# Fitting a helical minibinder to YbeY

The surface this binder covered on endoribonuclease YbeY, an RNA-cleaving enzyme from unclassified Alphaproteobacteria, spanned part of a helix, several strands and their neighbouring loops. It mixed aromatic and aliphatic side chains with charged groups and exposed backbone.

Target sequence: MDASDKLSISVRVDERRWCELSIDVRDLCDCAVKASFVSAGQGAYGEVSVLLTNDPAMCEFNSQYRGREGPANVLSFPAHLRSAHSRVEVEPLLWGDIAISFDRVKYEAKCEAKPIRDHTAHLVVHGTLHLLGFDHKEMLDAAAMERLEVSSLARLGISDPYCMGANVELSAL

Starting binder, 65 residues with two helices: SADEAYRIAREEYAAAIRIYYAAKRIVEAEGGTEAGQELLEVLREILFPKRLQYHVSERRREEAQ

Here is the predicted structure of the unmutated complex.
Amino acid sequence: MDASDKLSISVRVDERRWCELSIDVRDLCDCAVKASFVSAGQGAYGEVSVLLTNDPAMCEFNSQYRGREGPANVLSFPAHLRSAHSRVEVEPLLWGDIAISFDRVKYEAKCEAKPIRDHTAHLVVHGTLHLLGFDHKEMLDAAAMERLEVSSLARLGISDPYCMGANVELSAL
Amino acid sequence: SADEAYRIAREEYAAAIRIYYAAKRIVEAEGGTEAGQELLEVLREILFPKRLQYHVSERRREEAQ
Repeated sequence: MDASDKLSISVRVDERRWCELSIDVRDLCDCAVKASFVSAGQGAYGEVSVLLTNDPAMCEFNSQYRGREGPANVLSFPAHLRSAHSRVEVEPLLWGDIAISFDRVKYEAKCEAKPIRDHTAHLVVHGTLHLLGFDHKEMLDAAAMERLEVSSLARLGISDPYCMGANVELSAL
Repeated sequence: SADEAYRIAREEYAAAIRIYYAAKRIVEAEGGTEAGQELLEVLREILFPKRLQYHVSERRREEAQ
């Protein structure tokens, strides 16, 4: 019982259009992160931060972090330093940050003919799995990661985004 | 240099992490007041740029090698 109470999700919104949606994006992020932890078999403890932002911010992050032009739809920033602390005490684990662009979500959801809610949840799941150490650099890793994404989204009542062949390219980070 | 930028960014990021968890322990011990939650939010906002700079400096150091 207490394990799920020890995973906290902090959502920061610096793009007002996220707040103008008819859905509770903070609750959606909370549920999507938790679903990802369950599907990955990861103990539900620590902190995950989600930044709901816009293309200008994601362009800047993408340029700085990945050396690429243009916006990414989702980026993950792992904490990396938890083992470098040389700490004896058990501390809440800081997993890192996930940043998502409203502009990319809106555009891609329209292109895929899916609700903004469903696409947002997919990007949050994708970013969370990256924070948990999954990647899709190789074919077998990609298939394993996609299965976890599908499982996580199914827990939210969201259909398989890889079905029917139409896919939006997601950030590798 | 890329090595020096990395060391500075790592030290600043590590310090920001220590500050955040120290504040979090105090705020939680006091029952999570509204002022305490606001402090934690500010510290998270400070922490994110430090994490970003750490990752950028790590990448640039690797590219220089």

All structures and binding effects described here were predicted, and none was measured. A script made each candidate by swapping residues in the working design, the best one up to that point.

## Leu47Ala + Gln53Val

The modelled interaction got weaker with Leu47Ala + Gln53Val, both in the binder's second helix. Leu47 had only grazed target Leu94, while Gln53 had hydrogen-bonded to target Gln64. Valine's side chain cannot make that bond, but the candidate had no reliable placement on YbeY, so the cause stayed uncertain.

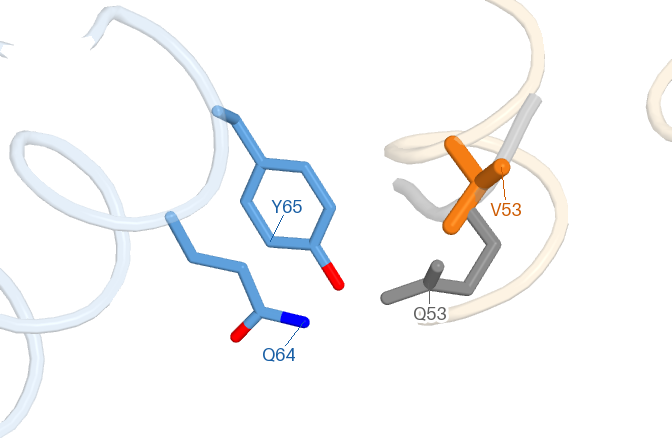
Gln53Val near target Gln64 and Tyr65, with the old side chain gray, the new one orange and target residues blue. Each close-up shows one of several predicted models, with close polar atoms joined by dashes; only those that persist from model to model count as bonds in the text.

## Tyr13Met + Arg59Gln

Tyr13Met + Arg59Gln, one swap in each helix, weakened the modelled interaction. Binder Tyr13 had hydrogen-bonded to the backbone of target Ala79 and rested against Leu81, while binder Arg59 had bonded to the backbone of target Tyr65 and Arg66. No dependable pose emerged. Methionine lacks tyrosine's ring and hydroxyl, which may have mattered.

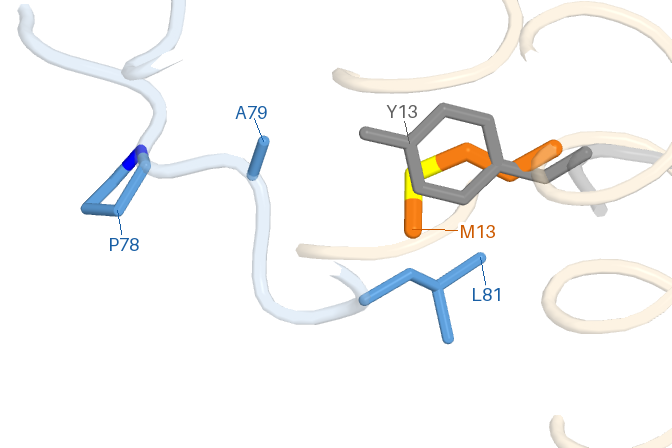
Tyr13Met beside target Pro78, Ala79 and Leu81.

## Tyr21Asn + Arg59Tyr

With Tyr21Asn + Arg59Tyr, the modelled interaction stayed about the same, and neither swap was kept. In the first helix, Tyr21 had leaned on target Leu94 and hydrogen-bonded to its backbone; asparagine bonded to the backbone of target Glu91 instead. Binder Tyr59 still lay against target Arg66 but lost arginine's hydrogen bonds. New packing against target Pro92 and Leu93 may have offset the losses.

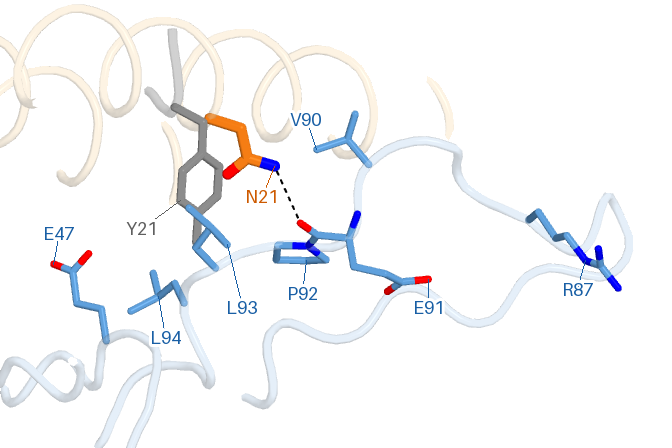
Tyr21Asn by the target loop carrying Glu91, Pro92 and Leu94.

## Ala14Trp + Leu52Ala

The candidate carrying Ala14Trp + Leu52Ala had a weaker modelled interaction. Ala14, in the first helix, had just reached target Leu81, and Leu52, in the second, had nestled against target Phe61, Tyr65 and Phe77. Tryptophan might have crowded the loop, or alanine left those rings uncovered, but the pose was too uncertain to tell.

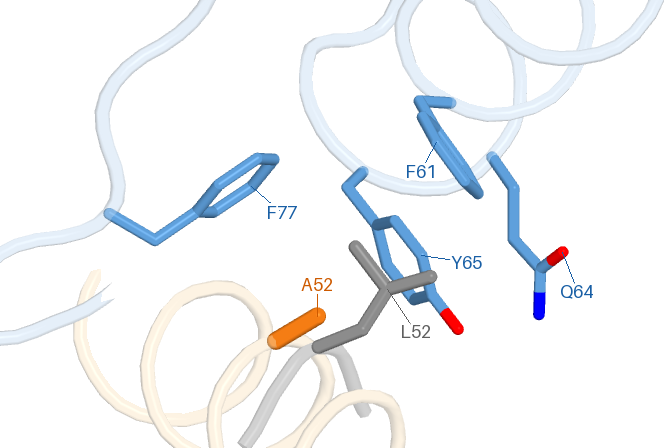
Leu52Ala facing target Phe61, Tyr65 and Phe77.

## Tyr21His + Tyr54Thr

Tyr21His + Tyr54Thr made the modelled interaction much weaker. The binder's Tyr21 had engaged target Leu94, and Tyr54, in its second helix, had covered target Leu81. Both replacements were smaller and polar, and no convincing pose resulted. Since position 21 had accepted asparagine in another pairing, losing Tyr54 was a plausible but unproven cause.

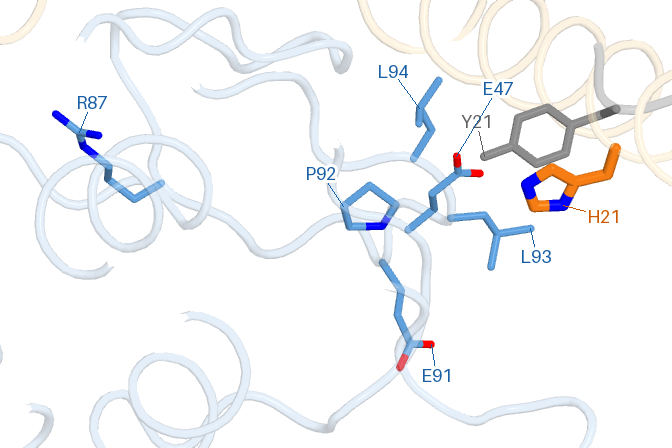
Tyr21His near target Pro92, Leu93 and Leu94.

## Tyr13Gln + Arg18Gln

After Tyr13Gln + Arg18Gln in the first helix, the modelled interaction became far weaker. The candidate could not be placed with confidence. Binder Arg18 had made no lasting contact, so suspicion fell on Tyr13, whose ring had covered target Ala79 and Leu81. Glutamine can hydrogen-bond but offers no comparable flat, hydrophobic face.

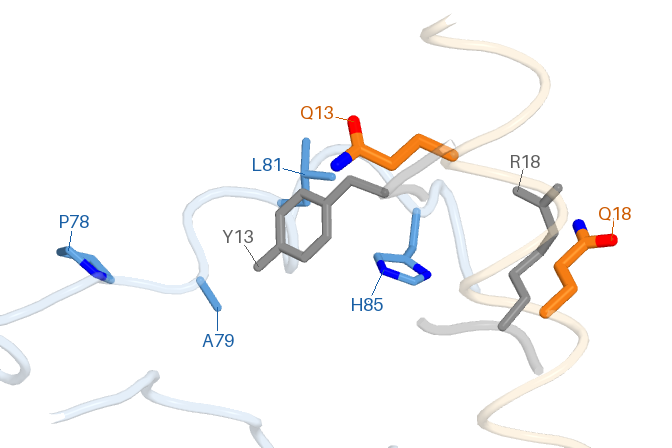
Tyr13Gln + Arg18Gln laid onto the earlier design's pose, near target Ala79, Leu81 and His85.

## Arg10Glu + Tyr21Leu

Arg10Glu + Tyr21Leu, both in the first helix, made the modelled interaction much stronger. Binder Arg10 had rested on target Leu81, whereas glutamate hydrogen-bonded to target Ser83. Binder Leu21 gave up tyrosine's backbone bond but settled against target Val90, Pro92 and Leu94, and binder Tyr20 now reached Leu94 too.

Leucine's branched hydrocarbon plausibly suited this greasy loop, and glutamate readily accepts hydrogen bonds, though neither swap could be credited alone. Both entered the working design.

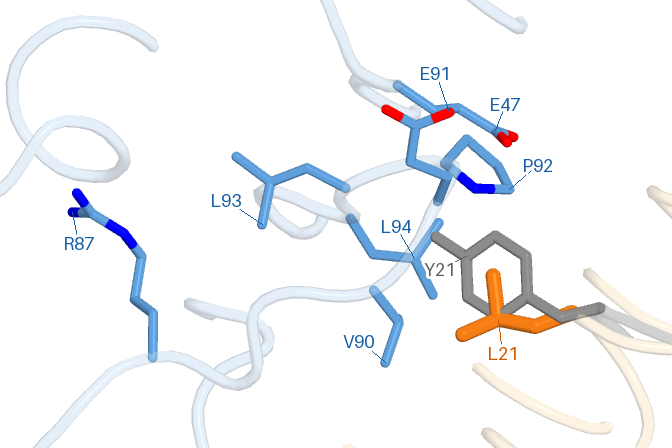
Tyr21Leu alongside target Val90, Pro92 and Leu94.

## Tyr20Val + Arg59Leu

The modelled interaction weakened sharply with Tyr20Val + Arg59Leu. Tyr20, in the first helix, had hydrogen-bonded to target Glu47, and binder Arg59 to the backbone of target Tyr65. Neither hydrocarbon side chain could supply those bonds, a possible explanation that no trustworthy pose was available to confirm.

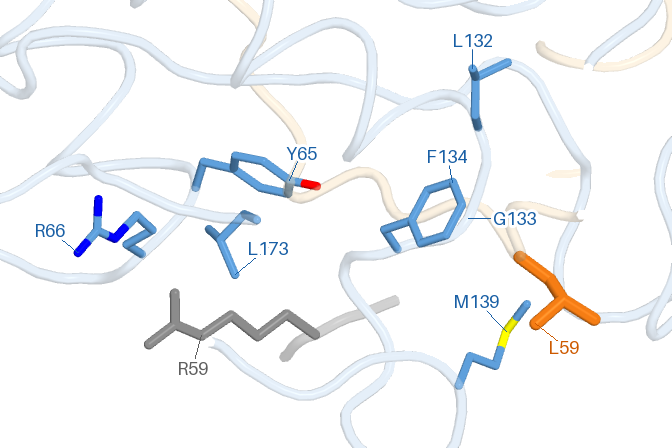
Arg59Leu overlaid on the earlier design's pose, beside target Tyr65 and Arg66.

## Tyr20Trp + Lys24Ile

The first-helix pair Tyr20Trp + Lys24Ile gave a much weaker modelled interaction. Tryptophan still touched target Glu47 and Leu94, and isoleucine kept lysine's contact with target Pro92. However, tyrosine's hydrogen bond and lysine's salt bridge to Glu47 both vanished, along with some packing elsewhere. Covering a carboxylate while removing its polar partners was probably costly.

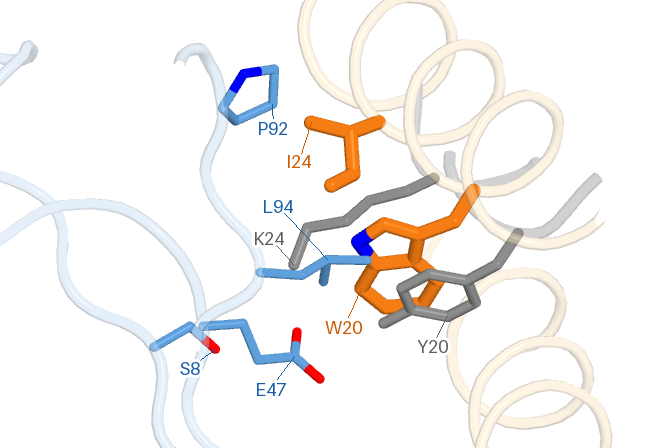
Tyr20Trp + Lys24Ile with target Ser8, Glu47, Pro92 and Leu94.

## His55Tyr + Val56Thr

Swapping neighbours in the second helix, His55Tyr + Val56Thr, left the modelled interaction weaker. Binder His55 had fitted against target Tyr65, Phe77 and Pro78, hydrogen-bonding to the Pro78 backbone. Tyrosine kept that bond and added one to the backbone of target His80, but lost Phe77. Threonine replaced valine's packing on target Gln64 with a backbone bond, while binder Gln53 lost its bond to Gln64. New hydrogen bonds were evidently not enough.

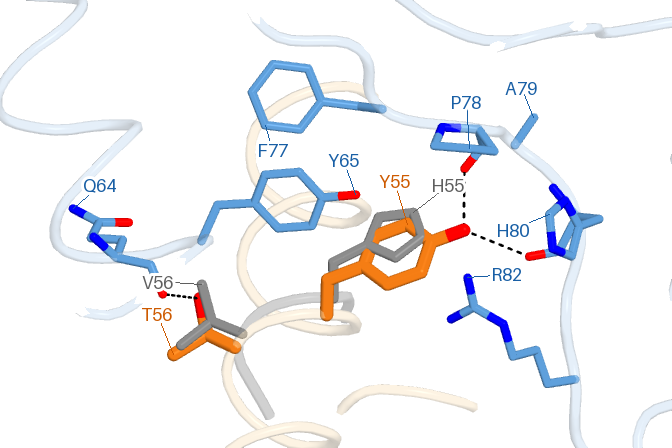
His55Tyr + Val56Thr among target Gln64, Tyr65, Phe77, Pro78 and His80.

## Arg25Val + Arg51Met

With Arg25Val + Arg51Met, the modelled interaction got far weaker. Arg25, in the first helix, had merely brushed target Glu91, and valine found no steady partner. Arg51, in the second, had lain against target Phe77 and Ala79 while forming a salt bridge with Asp97. Methionine touched Phe77 and Asp97 but offered no charge, probably the larger loss. Binder Tyr13 also lost its hydrogen bond to Ala79.

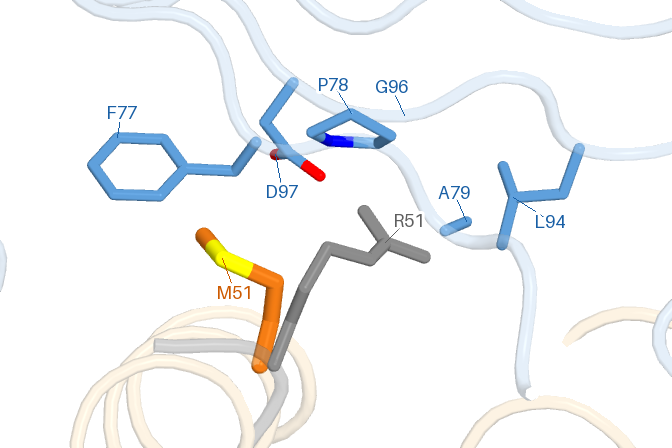
Arg51Met next to target Phe77, Ala79 and Asp97.

## Glu45Lys + Val56Thr

The modelled interaction grew stronger with Glu45Lys + Val56Thr, and both second-helix swaps joined the working design. Threonine, shaped like valine but bearing a hydroxyl, kept the packing on target Gln64 and added a bond to its backbone. Binder Leu52 also reached Gln64, although binder Gln53 lost its bond there.

Lysine lay against target Arg12 as glutamate had, so charge pairing did not explain the gain. Nor could threonine take sole credit, having also appeared in a losing candidate.

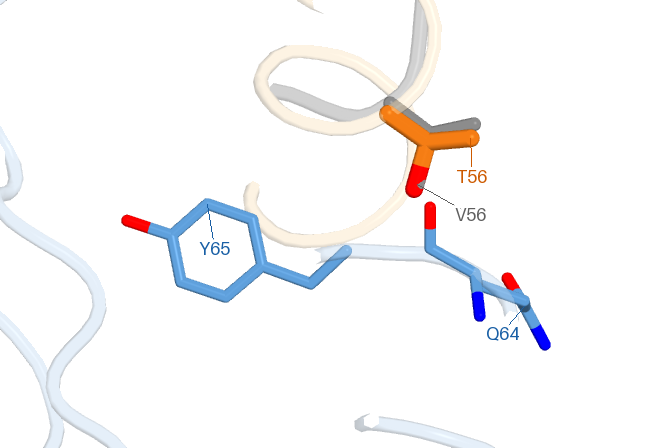
Val56Thr beside target Gln64 and Tyr65.

## His55Tyr + Glu62Lys

His55Tyr + Glu62Lys, late in the second helix, weakened the modelled interaction. Tyrosine again lost histidine's contact with target Phe77, this time touching target Arg82. Binder Glu62 had had no regular partner, but lysine put a positive charge near that same arginine. Repulsion and altered ring packing could each have contributed.

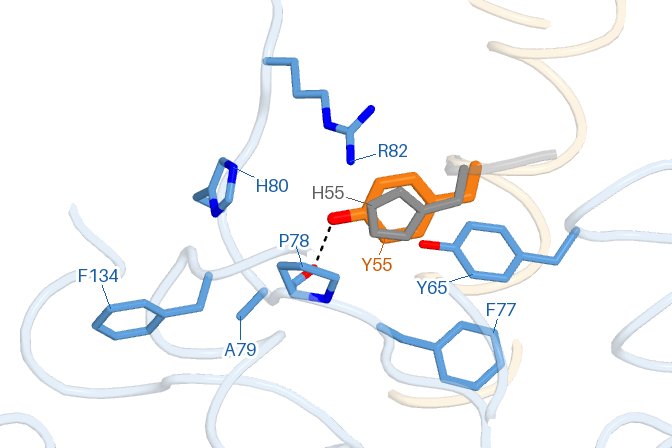
His55Tyr near target Tyr65, Phe77, Pro78 and Arg82.

## Tyr20Ser + Phe48Leu

A much weaker modelled interaction followed Tyr20Ser + Phe48Leu. Phe48, in the second helix, had pressed against target Phe61, Phe77 and Asp97, and leucine may have filled that aromatic patch poorly. Serine was probably too short to span target Glu47 and Leu94 as Tyr20 had. The prediction settled on no clear pose.

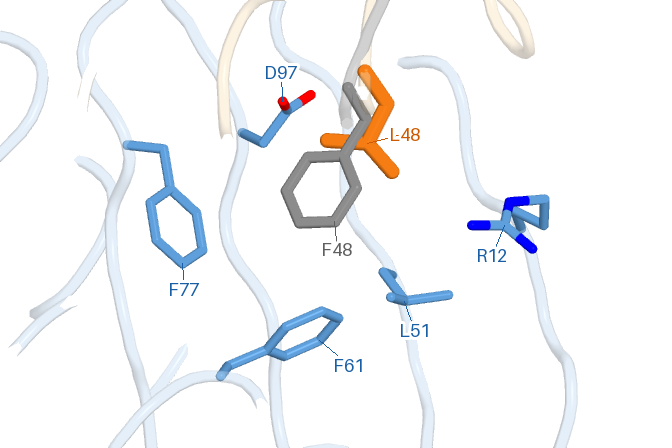
Phe48Leu facing target Phe61, Phe77 and Asp97.

## Tyr6Phe + His55Tyr

Pairing Tyr6Phe + His55Tyr made the modelled interaction weaker. Position 6, in the first helix, had no steady contact with either ring. Binder Tyr55 retained histidine's contacts, including target Phe77, so the contacts did not explain the result. Still, tyrosine's poor showing beside three different swaps suggested that histidine fitted better.

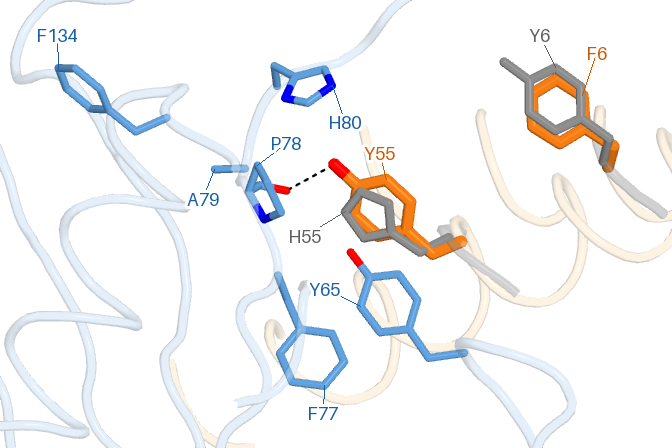
Tyr6Phe + His55Tyr, shown with target Tyr65, Phe77 and Pro78.

## Ile8Arg + Glu34Asp

Ile8Arg + Glu34Asp, one in each helix, left the modelled interaction essentially unchanged. Neither position engaged YbeY consistently before or after, which probably explained why even adding a charge made little difference. The working design stayed as it was.

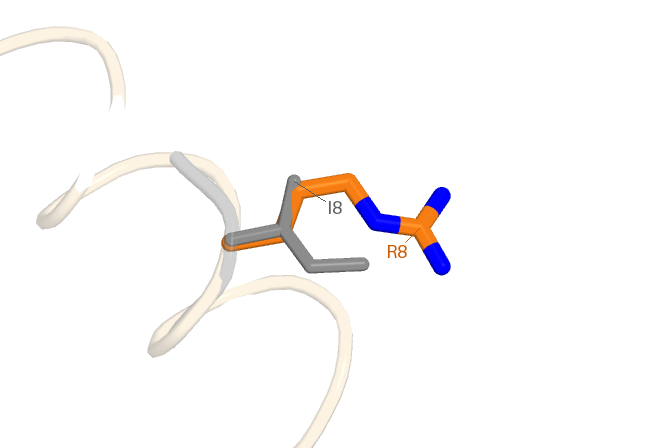
Ile8Arg, with no target residue close enough to draw.

## Phe48Tyr + Arg59Asn

The modelled interaction became much weaker with Phe48Tyr + Arg59Asn. Tyrosine added a hydroxyl to the ring that had sat against target Phe61, Phe77 and Asp97, where it may have lacked room. Asparagine was perhaps too short to reproduce arginine's bonds to the backbone of target Gln64 and Tyr65. Without a reliable pose, both ideas remained conjecture.

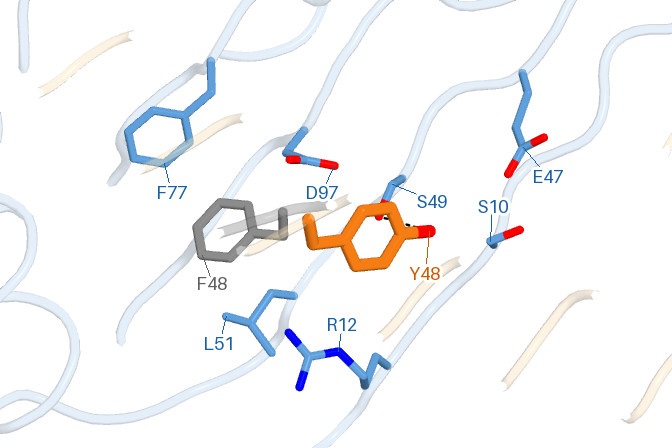
Phe48Tyr near target Ser49, Leu51, Phe77 and Asp97.

## Tyr20Glu + Leu52Met

Tyr20Glu + Leu52Met greatly weakened the modelled interaction. Glutamate put a negative charge where tyrosine had bonded to target Glu47, possibly causing repulsion. Flexible methionine may also have fitted less snugly than leucine against target Phe61, Gln64 and Phe77. The candidate's position on YbeY remained unresolved.

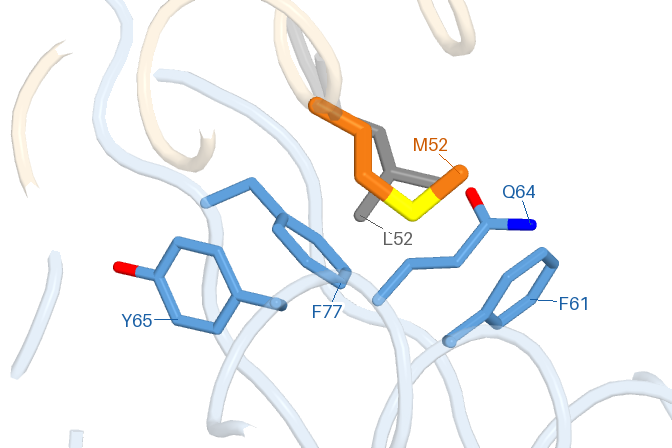
Leu52Met among target Phe61, Gln64, Tyr65 and Phe77.

## Phe48Ser + Tyr54His

With Phe48Ser + Tyr54His in the second helix, the modelled interaction was far weaker. Serine removed the ring that had met target Phe61 and Phe77, and histidine offered target Leu81 a smaller, more polar face than tyrosine. Lost hydrophobic packing was a likely cause, although no credible pose showed it.

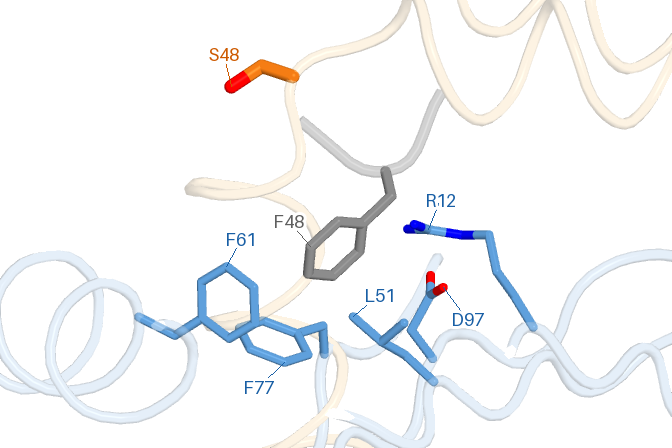
Phe48Ser laid onto the earlier design's pose, by target Phe61, Phe77 and Asp97.

## The resulting design

The best design carried Arg10Glu + Tyr21Leu + Glu45Lys + Val56Thr, and its modelled interaction was much stronger than the starting binder's.

Final sequence: SADEAYRIAEEEYAAAIRIYLAAKRIVEAEGGTEAGQELLEVLRKILFPKRLQYHTSERRREEAQ

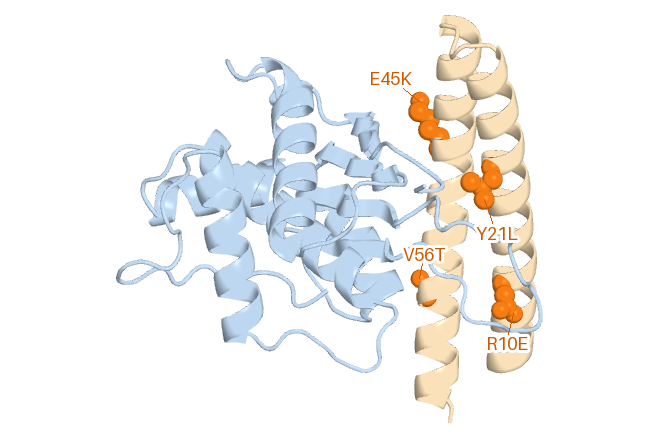
The whole final complex, with the target pale blue, the binder pale orange and side chains that differ from the start as orange spheres.

## What YbeY asked of a binder

Because swaps came in pairs, preferences at single positions remained inferences. The predictions favored a hydrophobic centre, with binder Phe48 and Leu52 against target Phe61 and Phe77, and the compact ring of binder His55 beside target Pro78. Along the loops, they favored binder Tyr13 and Tyr54 over target Leu81, and an aliphatic Leu21 against target Leu93 and Leu94.

They also favored polar partners for the target's acids: binder Arg51 for Asp97, and binder Tyr20 and Lys24 for Glu47, joined by the untested Arg44. Further hydrogen bonds ran from binder Glu10 to target Ser83, and from binder Thr56 and Arg59 to the target's helical backbone. Position 59 tolerated tyrosine in one pairing, and binder Lys45 had no clear rationale.

The predictions argued against shrinking the central hydrophobic side chains, replacing the tyrosines at binder positions 13, 20 and 54, introducing tyrosine at 48 or 55, and trading the partners of target Glu47 or Asp97 for greasy side chains.